# Fitting a nanobody to the strands and helices of a RelE/ParE toxin

A surface that mixes oily and charged side chains asks two things of a binder. It has to cover the nonpolar groups, and it has to leave the nearby charges with either water or a polar partner. This is the problem posed by our target, a type II toxin-antitoxin system RelE/ParE family toxin from Caulobacteraceae, where valines and leucines lie among arginines and glutamates on strands and helices.

The toxin sequence: MKRRVVLARAVERDLVRLSDFLAGKSPQAARRSADAIKAAVRSLETFALRGRVTASDLRELNVDFGRDGYVIQYRVEPEIVLVLRISHALEDREP

The starting nanobody: QVQLAETGGGLVQPGGARTLSCAASESISNLAAIGWYRQAPGKPRELVAEIVGRWLINYGDSLKGRFTISRDNAANTVNLQMNNLAPEDTALYYCNAILLYDYRVFNYWGQGTQVTVSS

Folding the sequences together gives this model.
């Protein structure tokens, strides 16, 4: 069963923050990071349950990248995956 | 409540091009997703193209790069450029939008605009 992936508004700011951090170090790394995150987000369309359950209706998916990677926080609904936040794995996560 | 109005449908010759436009009653920058679906007779409704936030653009699997979705923030429209149209593209094309409000998901559909590619 395929679900439509939708991003909460906070995710757009998350993506800018994550990109800006890497672009200051390596524009190439920033592009590869963005591609890895996009691939992981798109995978939730088909594999919404692959992330670990962290609370009622909340899941986290780890994205491998470099040493630490990223975490996608999301919620699964019958027809939609709602992506709530995306963080570097060492960041504090906010709802 | 988001109201969506499609324009641009009609009869097109094979190989032709057409642009569909969807006007929204809500600012499109406030929508979590907006895009186009289509339904041909006897077939399920299928994704044509969508913009999710300002970051992700998805296209339906069978479109072979012939269709392009874009936003026009000044006109508050989402446009679908369709090139090299073929009879299999004949369908009712629907605008669709997702609004997130207080973490609730609201799904809105337009009435649809018919695109017919003559054989």
């Amino acid at each position: 069963m395929k679900r439509r992936v939708v991003l909460a508004r906070a995710v757009e700011r998350d993506l800018v923050r994550l990109s800006d951090f890497l672009a200051g170090k390596s524009p190439q790394a920033a592009r590869r990071s963005a591609d890895a995150i996009k691939a992981a987000v798109r995978s939730l369309e088909t594999f919404a349950l692959r992330g670990r359950v962290t609370a009622s209706d909340l899941r986290e998916l780890n994205v491998d990248f470099g040493r630490d990677g990223y975490v996608i926080q999301y919620r699964v609904e019958p027809e939609i995956v709602l992506v709530l936040r995306i963080s570097h794995a060492l960041e504090d996560r906010e709802p | 409540q988001v109201q969506l109005a499609e324009t641009g449908g009609g009869l097109v010759q094979p190989g032709g091009a057409r642009t569909l436009s969807c006007a929204a009653s809500e600012s499109i920058s406030n929508l979590a997703a907006i895009g186009w679906y289509r339904q041909a007779p006897g077939k399920p409704r299928e994704l044509v193209a969508e913009i999710v936030g300002r970051w992700l653009i998805n296209y339906g699997d069978s479109l072979k790069g012939r269709f392009t979705i874009s936003r026009d923030n000044a006109a508050n429209t989402v446009n679908l450029q369709m090139n090299n149209l073929a009879p299999e593209d004949t369908a009712l094309y629907y605008c669709n939008a997702i609004l997130l409000y207080d973490y609730r998901v609201f799904n809105y559909w337009g009435q649809g605009t018919q695109v017919t590619v003559s054989s």

All structures and changes in binding here come from computation, and none has been measured. Each variant makes one mutation in the nanobody and is compared with the baseline, the best design up to that point. Residues are numbered sequentially along each chain, without an antibody numbering scheme.

## CDR3 and CDR2 on the toxin surface

Leu100→Pro, in CDR3, is predicted to diminish binding sharply. The leucine rests against the toxin's Ala8 and Leu82, while the proline variant yields no reliable bound structure. Proline has less reach and constrains the backbone, so it may both remove a nonpolar contact and distort the loop.

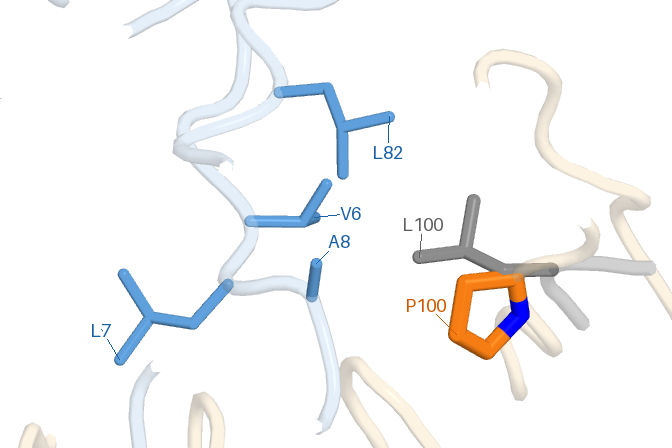
Leu100→Pro near the toxin's Val6, Leu7, Ala8 and Leu82, with the old side chain in gray, the new one in orange and toxin residues in blue. Only one of the repeated predictions is pictured each time, with dashes for its possible hydrogen bonds; the text goes by what most predictions agree on, which may be fewer bonds.

In CDR2, Trp55→Phe leaves the ranking about where it was. Tryptophan sits in a largely nonpolar patch formed by the toxin's Leu7, Leu15, Ile37, Lys38 and Val41. Phenylalanine keeps all of these but Val41, and the nanobody's framework Tyr37 loses touch with toxin Arg4. A smaller hydrophobic ring seems to cover the patch adequately.

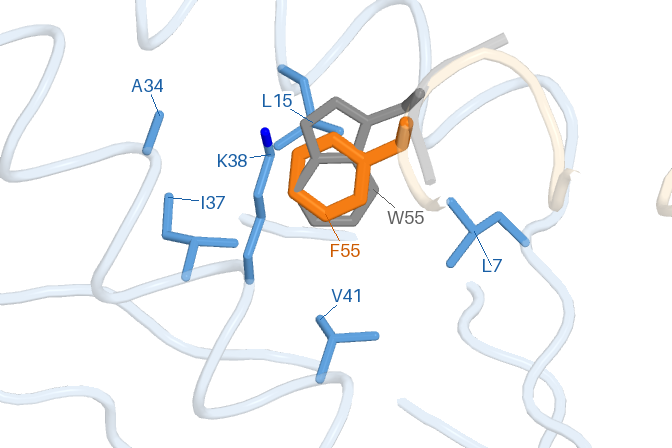
Trp55→Phe among the toxin's Leu7, Leu15, Ile37, Lys38 and Val41.

Tyr103→Asp, back in CDR3, also makes little predicted difference. Tyrosine lies against toxin Leu84 and hydrogen bonds to toxin Arg75 through the backbone. Aspartate gives up the packing but keeps the bond, which suggests that the backbone interaction matters more here than the ring.

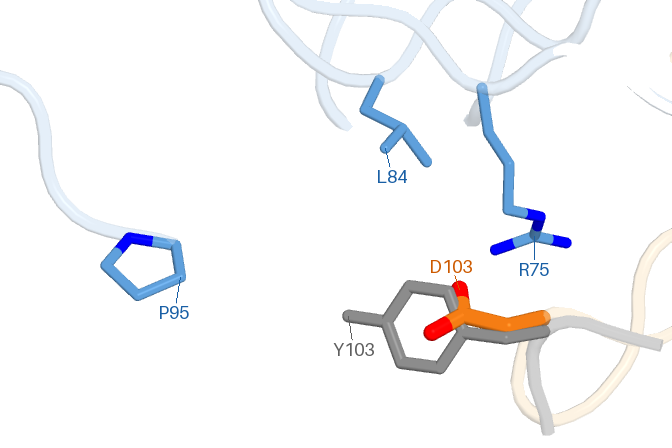
Tyr103→Asp beside the toxin's Arg75 and Leu84.

The CDR2 mutation Val52→Leu ranks worse. Valine touches the toxin's Val6 and Leu7, whereas leucine touches Val5 and Leu7, and the nanobody's Leu56 picks up toxin Lys38. Both side chains are hydrophobic, so shape is the likelier problem: the longer leucine may fit less well against this strand.

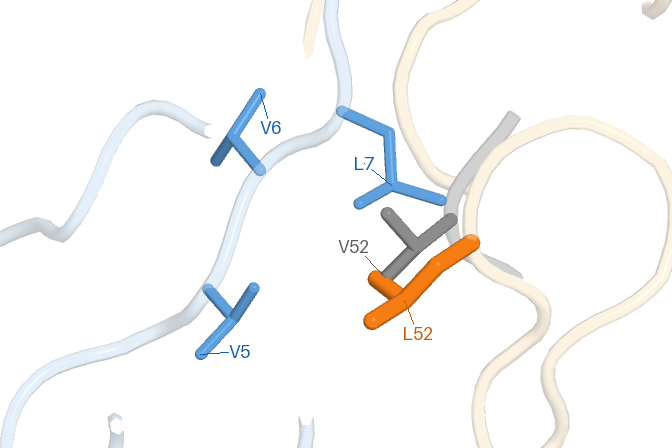
Val52→Leu against the toxin's Val5, Val6 and Leu7.

Further along CDR2, Leu56→Tyr is expected neither to help nor to hurt. Leucine leans on toxin Arg42; tyrosine keeps that contact, adds Lys38 and hydrogen bonds to Glu45. Elsewhere, the nanobody's Tyr37 and Asn58 gain hydrogen bonds to toxin Arg4 and Glu45, respectively, and its Asp61 forms a salt bridge with toxin Lys2. Exposed polar contacts compete with water, which may be why they add so little. The starting design remains the baseline.

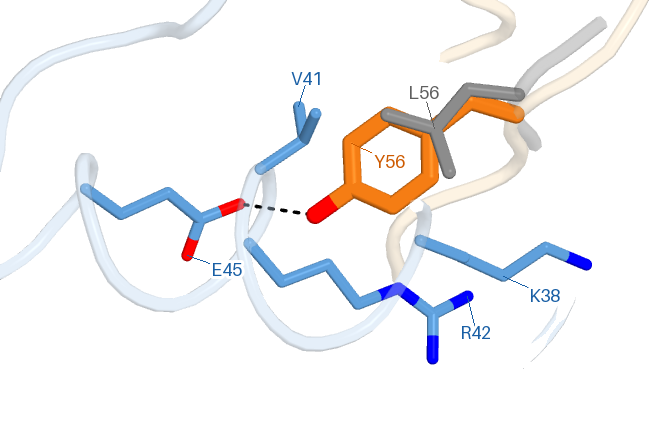
Leu56→Tyr alongside the toxin's Lys38, Arg42 and Glu45.

## CDR1 beside the toxin's first strand

Ala33→Val, in CDR1, is predicted to boost binding and becomes the new baseline. Alanine only grazes toxin Arg4, and valine extends that light contact to Val5 and Val6. The surroundings shift too. The nanobody's Leu56 gains toxin Lys38 and its Asn58 bonds to Glu45, while its Val52 and Arg54 stop packing against toxin Val6 and Glu12, respectively. With so little direct contact, valine may act by filling a small gap and adjusting how CDR2 sits.

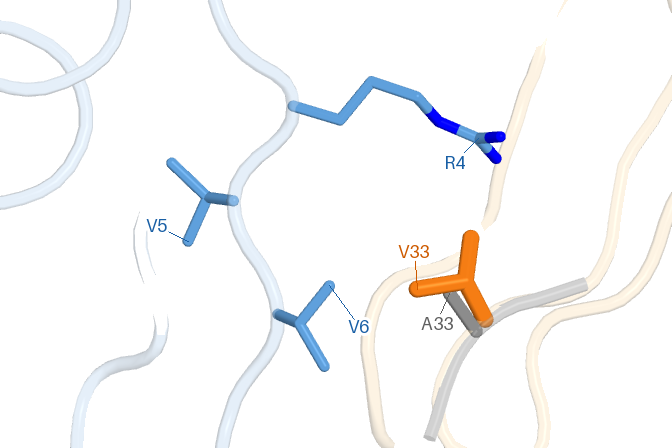
Ala33→Val next to the toxin's Arg4, Val5 and Val6.

## The helical face and the neighboring strands

With Val33 in place, Arg54→Ser in CDR2 ranks about level with the baseline. Arginine salt bridges to toxin Glu12 in the starting design, but here it holds that residue only through a backbone hydrogen bond. Serine keeps the bond and adds one from its side chain. Meanwhile, the nanobody's Leu56 loses toxin Lys38 and its Glu50 comes close to the like-charged toxin Glu45, so gains and losses may cancel. Arginine stays.

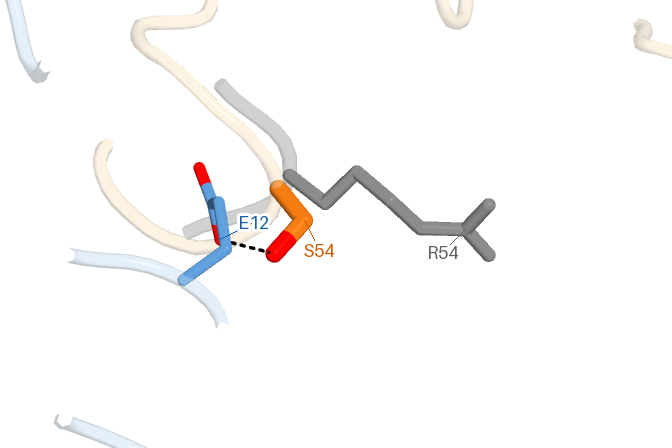
Arg54→Ser facing the toxin's Glu12.

Trp55→Gln is expected to hurt. Where tryptophan covers the toxin's nonpolar patch, glutamine merely brushes Lys38. The nanobody's Arg54 regains its packing on toxin Glu12, and its Glu50 again approaches toxin Glu45. A polar amide is a poor match for leucines and valines, and leaving them uncovered is the probable cost.

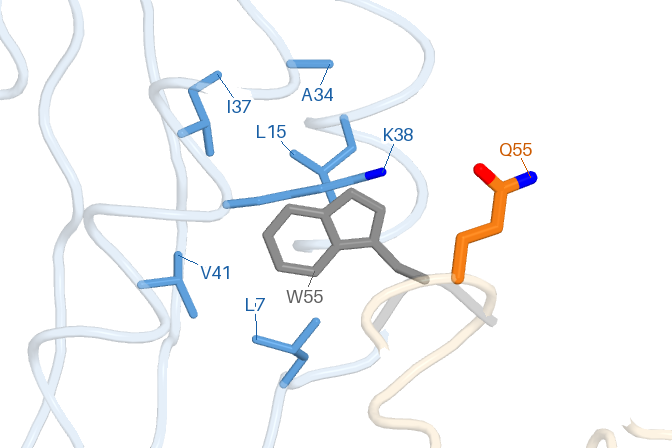
Trp55→Gln at the patch formed by the toxin's Leu7, Leu15, Ile37, Lys38 and Val41.

The CDR3 variant Tyr103→Trp ranks below the baseline. Tryptophan keeps toxin Leu84 and reaches Ala8, but the backbone hydrogen bond to Arg75 disappears, and the nanobody's Glu50 sits near toxin Glu45. Since aspartate kept that bond and was tolerated, a reasonable inference is that the larger ring pulls the backbone away from its partner.

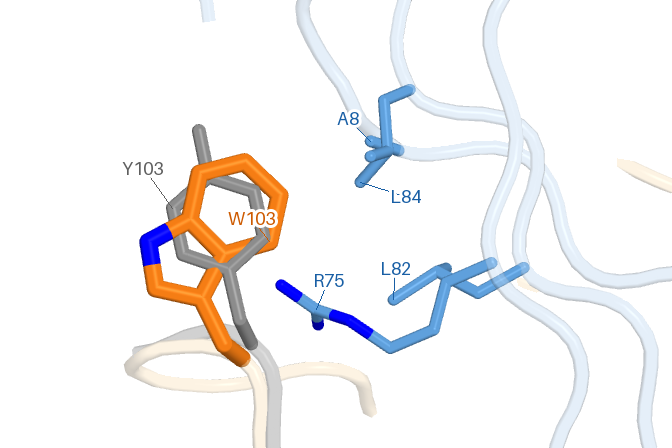
Tyr103→Trp among the toxin's Ala8, Arg75, Leu82 and Leu84.

At the base of CDR3, Asn96→His brings a large predicted loss of binding. Asparagine hydrogen bonds to toxin Arg4, which the nanobody's Tyr37, Glu50 and Ile98 also contact in the starting design. The histidine variant cannot be placed on the toxin with confidence, so the cause is uncertain, but a ring may be too bulky for this busy spot.

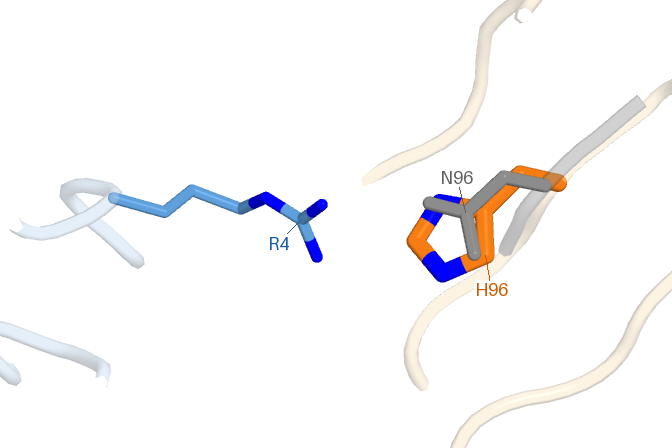
Asn96→His near the toxin's Arg4.

Trp55→Leu, in CDR2, is expected to help, and it is carried forward with Val33. Leucine retains the toxin's Leu7, Leu15, Lys38 and Val41, dropping Ile37. The nanobody's Val52 now meets toxin Val5 and its Arg54 packs against Glu12, although its Ile57 loses a backbone hydrogen bond to Arg42 and its Glu50 lies near toxin Glu45. Taken with phenylalanine and glutamine, this suggests that the patch needs a hydrophobic partner, and that a compact one lets the loop settle more comfortably.

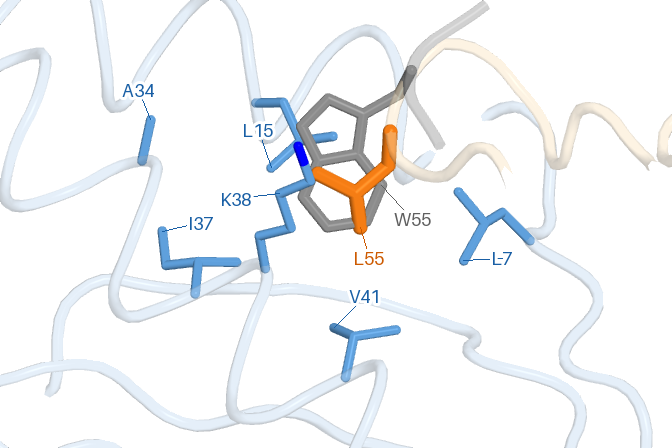
Trp55→Leu among the toxin's Leu7, Leu15, Ile37, Lys38 and Val41.

## Around the toxin's Glu12 and Arg4

Next door in CDR2, Arg54→Ile produces no clear change in predicted binding. Arginine packs against toxin Glu12 and bonds to it through the backbone. Isoleucine keeps the packing and adds toxin Leu15 but loses the hydrogen bond, apparently an even trade.

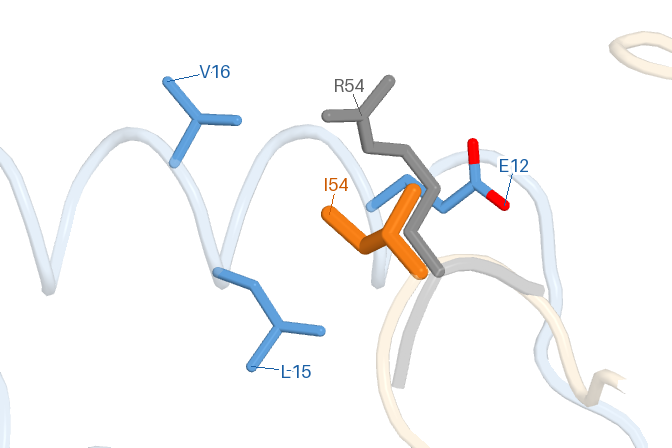
Arg54→Ile beside the toxin's Glu12, Leu15 and Val16.

Arg54→Ser, now on the Leu55 background, ranks better and joins the baseline. Serine gives up arginine's packing against toxin Glu12, keeps the backbone hydrogen bond and adds a side-chain bond. A short hydroxyl can engage a carboxylate without having to immobilize a long, flexible chain. The same mutation was neutral beside Trp55, and this time it costs no contact elsewhere, so its value seems to depend on its neighbor.

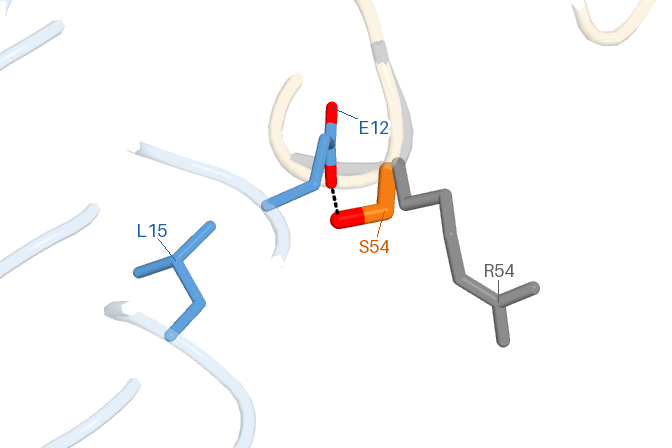
Arg54→Ser near the toxin's Glu12 and Leu15.

Asn96→Asp, in CDR3, is predicted to diminish binding. The hydrogen bond to toxin Arg4 becomes a salt bridge, which looks attractive and does not itself explain the result. One possibility is that the nanobody's Glu50 already pairs with that arginine, so another carboxylate pays to shed its water and gains little in return.

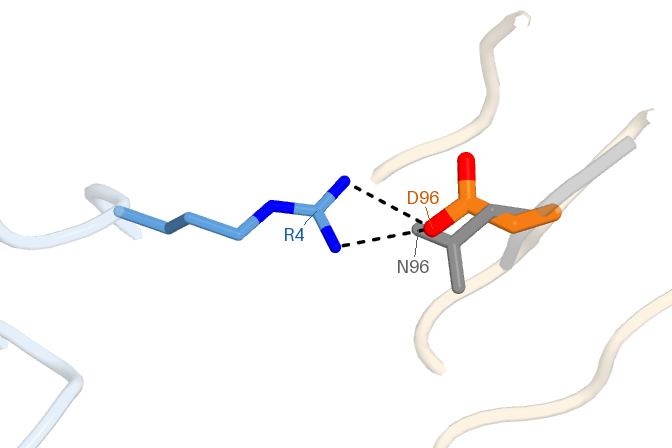
Asn96→Asp facing the toxin's Arg4.

## Side chains against the helices and strands

The CDR2 variant Leu56→His ranks far worse. In this baseline, leucine packs against the toxin's Lys38 and Arg42. Histidine keeps Arg42 and hydrogen bonds to Glu45, but lets go of Lys38. Tyrosine, tolerated on the starting design, made the same bond while covering both basic residues. A smaller, more polar ring may shield their carbon stems poorly, though the contacts alone do not account for so large a drop.

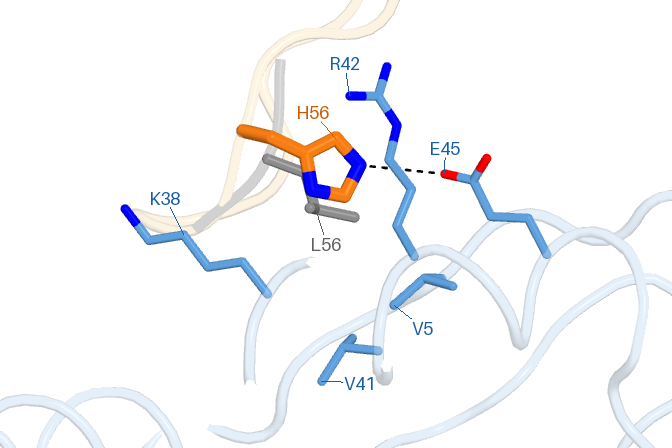
Leu56→His beside the toxin's Lys38, Arg42 and Glu45.

Val105→Lys, in CDR3, is expected to hurt badly. Both side chains touch toxin Ile80, but with lysine present the nanobody's Ile98 loses toxin Val6. Putting a charge at a nonpolar contact is probably costly, and the longer chain may disturb the neighboring packing as well.

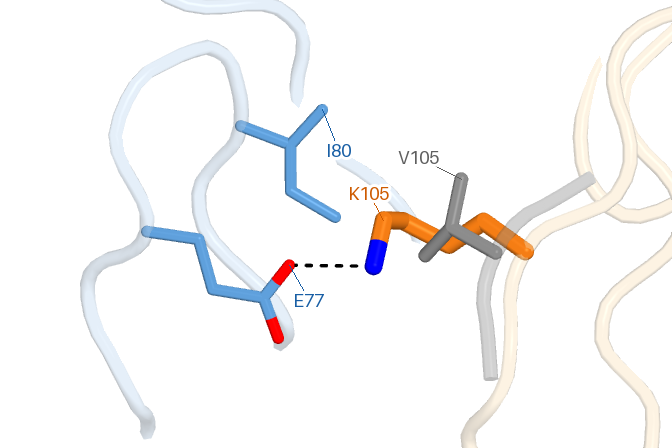
Val105→Lys near the toxin's Glu77 and Ile80.

Predicted binding falls steeply with Leu55→Gln in CDR2. Leucine's packing against the toxin's Leu7, Leu15, Lys38 and Val41 is gone, and glutamine finds no consistent partner. The side chains are similar in size, which points to hydrophobic character as the requirement here.

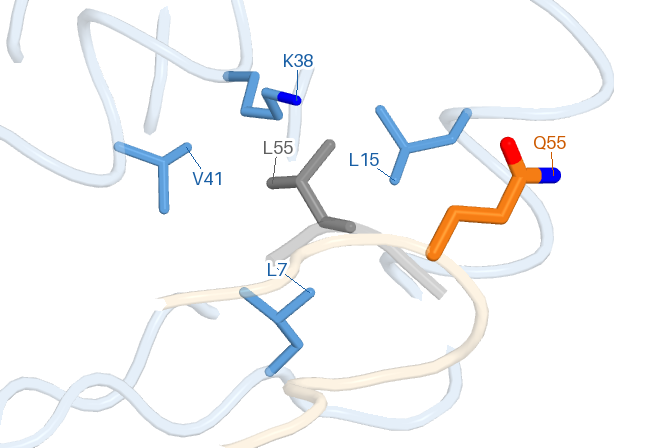
Leu55→Gln among the toxin's Leu7, Leu15, Lys38 and Val41.

Val52→Pro, also in CDR2, lands far below the baseline in the ranking. Valine sits against toxin Val5, whereas the proline variant has no dependable binding arrangement. Proline removes a backbone NH and restricts the chain, so it may reshape the stretch that presents the nanobody's Ser54 and Leu55.

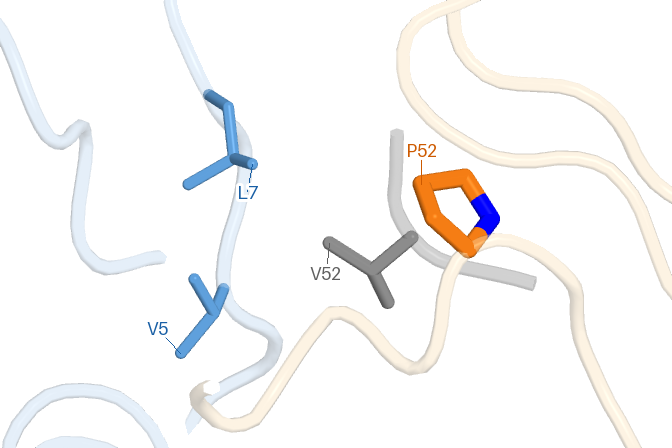
Val52→Pro, laid onto the earlier design's pose, near the toxin's Val5 and Leu7.

In CDR3, Ile98→Met leaves predicted binding essentially unchanged and is not kept. Isoleucine packs against the toxin's Arg4 and Val6. Methionine holds only Arg4, but the nanobody's Val105 takes over the Val6 contact, which may make up the difference.

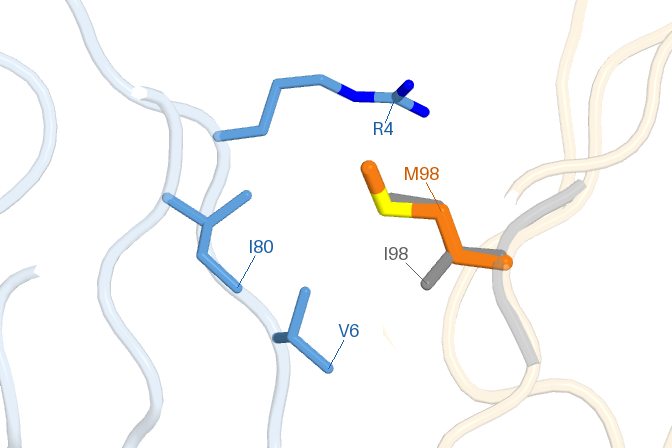
Ile98→Met beside the toxin's Arg4, Val6 and Ile80.

## The interface as a whole

The best design combines Ala33→Val, Arg54→Ser and Trp55→Leu. It ranks far better than the starting nanobody, and its interface is predicted with confidence.

Its sequence: QVQLAETGGGLVQPGGARTLSCAASESISNLAVIGWYRQAPGKPRELVAEIVGSLLINYGDSLKGRFTISRDNAANTVNLQMNNLAPEDTALYYCNAILLYDYRVFNYWGQGTQVTVSS

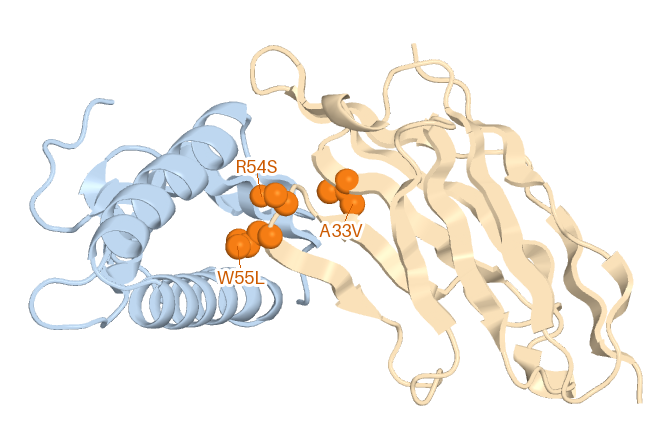
The whole final complex, with the toxin in pale blue, the nanobody in pale orange and the side chains that differ from the start as orange spheres.

The predictions favor well-fitted hydrophobic side chains on this toxin's nonpolar surfaces. In CDR2, position 55 covers the toxin's Leu7, Leu15, Lys38 and Val41, best with leucine among the residues tried. Valine suits nanobody positions 33 and 52 along the first strand, and Leu56 suits the stems of toxin Lys38 and Arg42. In CDR3, Leu100 and Val105 cover toxin Leu82 and Ile80, while position 98 accepts either isoleucine or methionine.

At the toxin's charged residues, the predictions favor modest, well-placed polar groups. Serine at nanobody position 54 serves toxin Glu12, at least with Leu55 beside it. Neutral Asn96 complements the salt bridge from nanobody Glu50 to toxin Arg4, and nanobody position 103 needs a side chain that leaves the backbone bond to toxin Arg75 intact.

The changes to avoid in the nanobody, by the same predictions, are proline at 52 or 100, extra bulk at 52 or 103, glutamine at 55, histidine at 56 or 96, aspartate at 96 and lysine at 105. On this surface, a new hydrogen bond or salt bridge is not enough to predict a gain, and keeping the nonpolar patches snugly covered is the more dependable guide.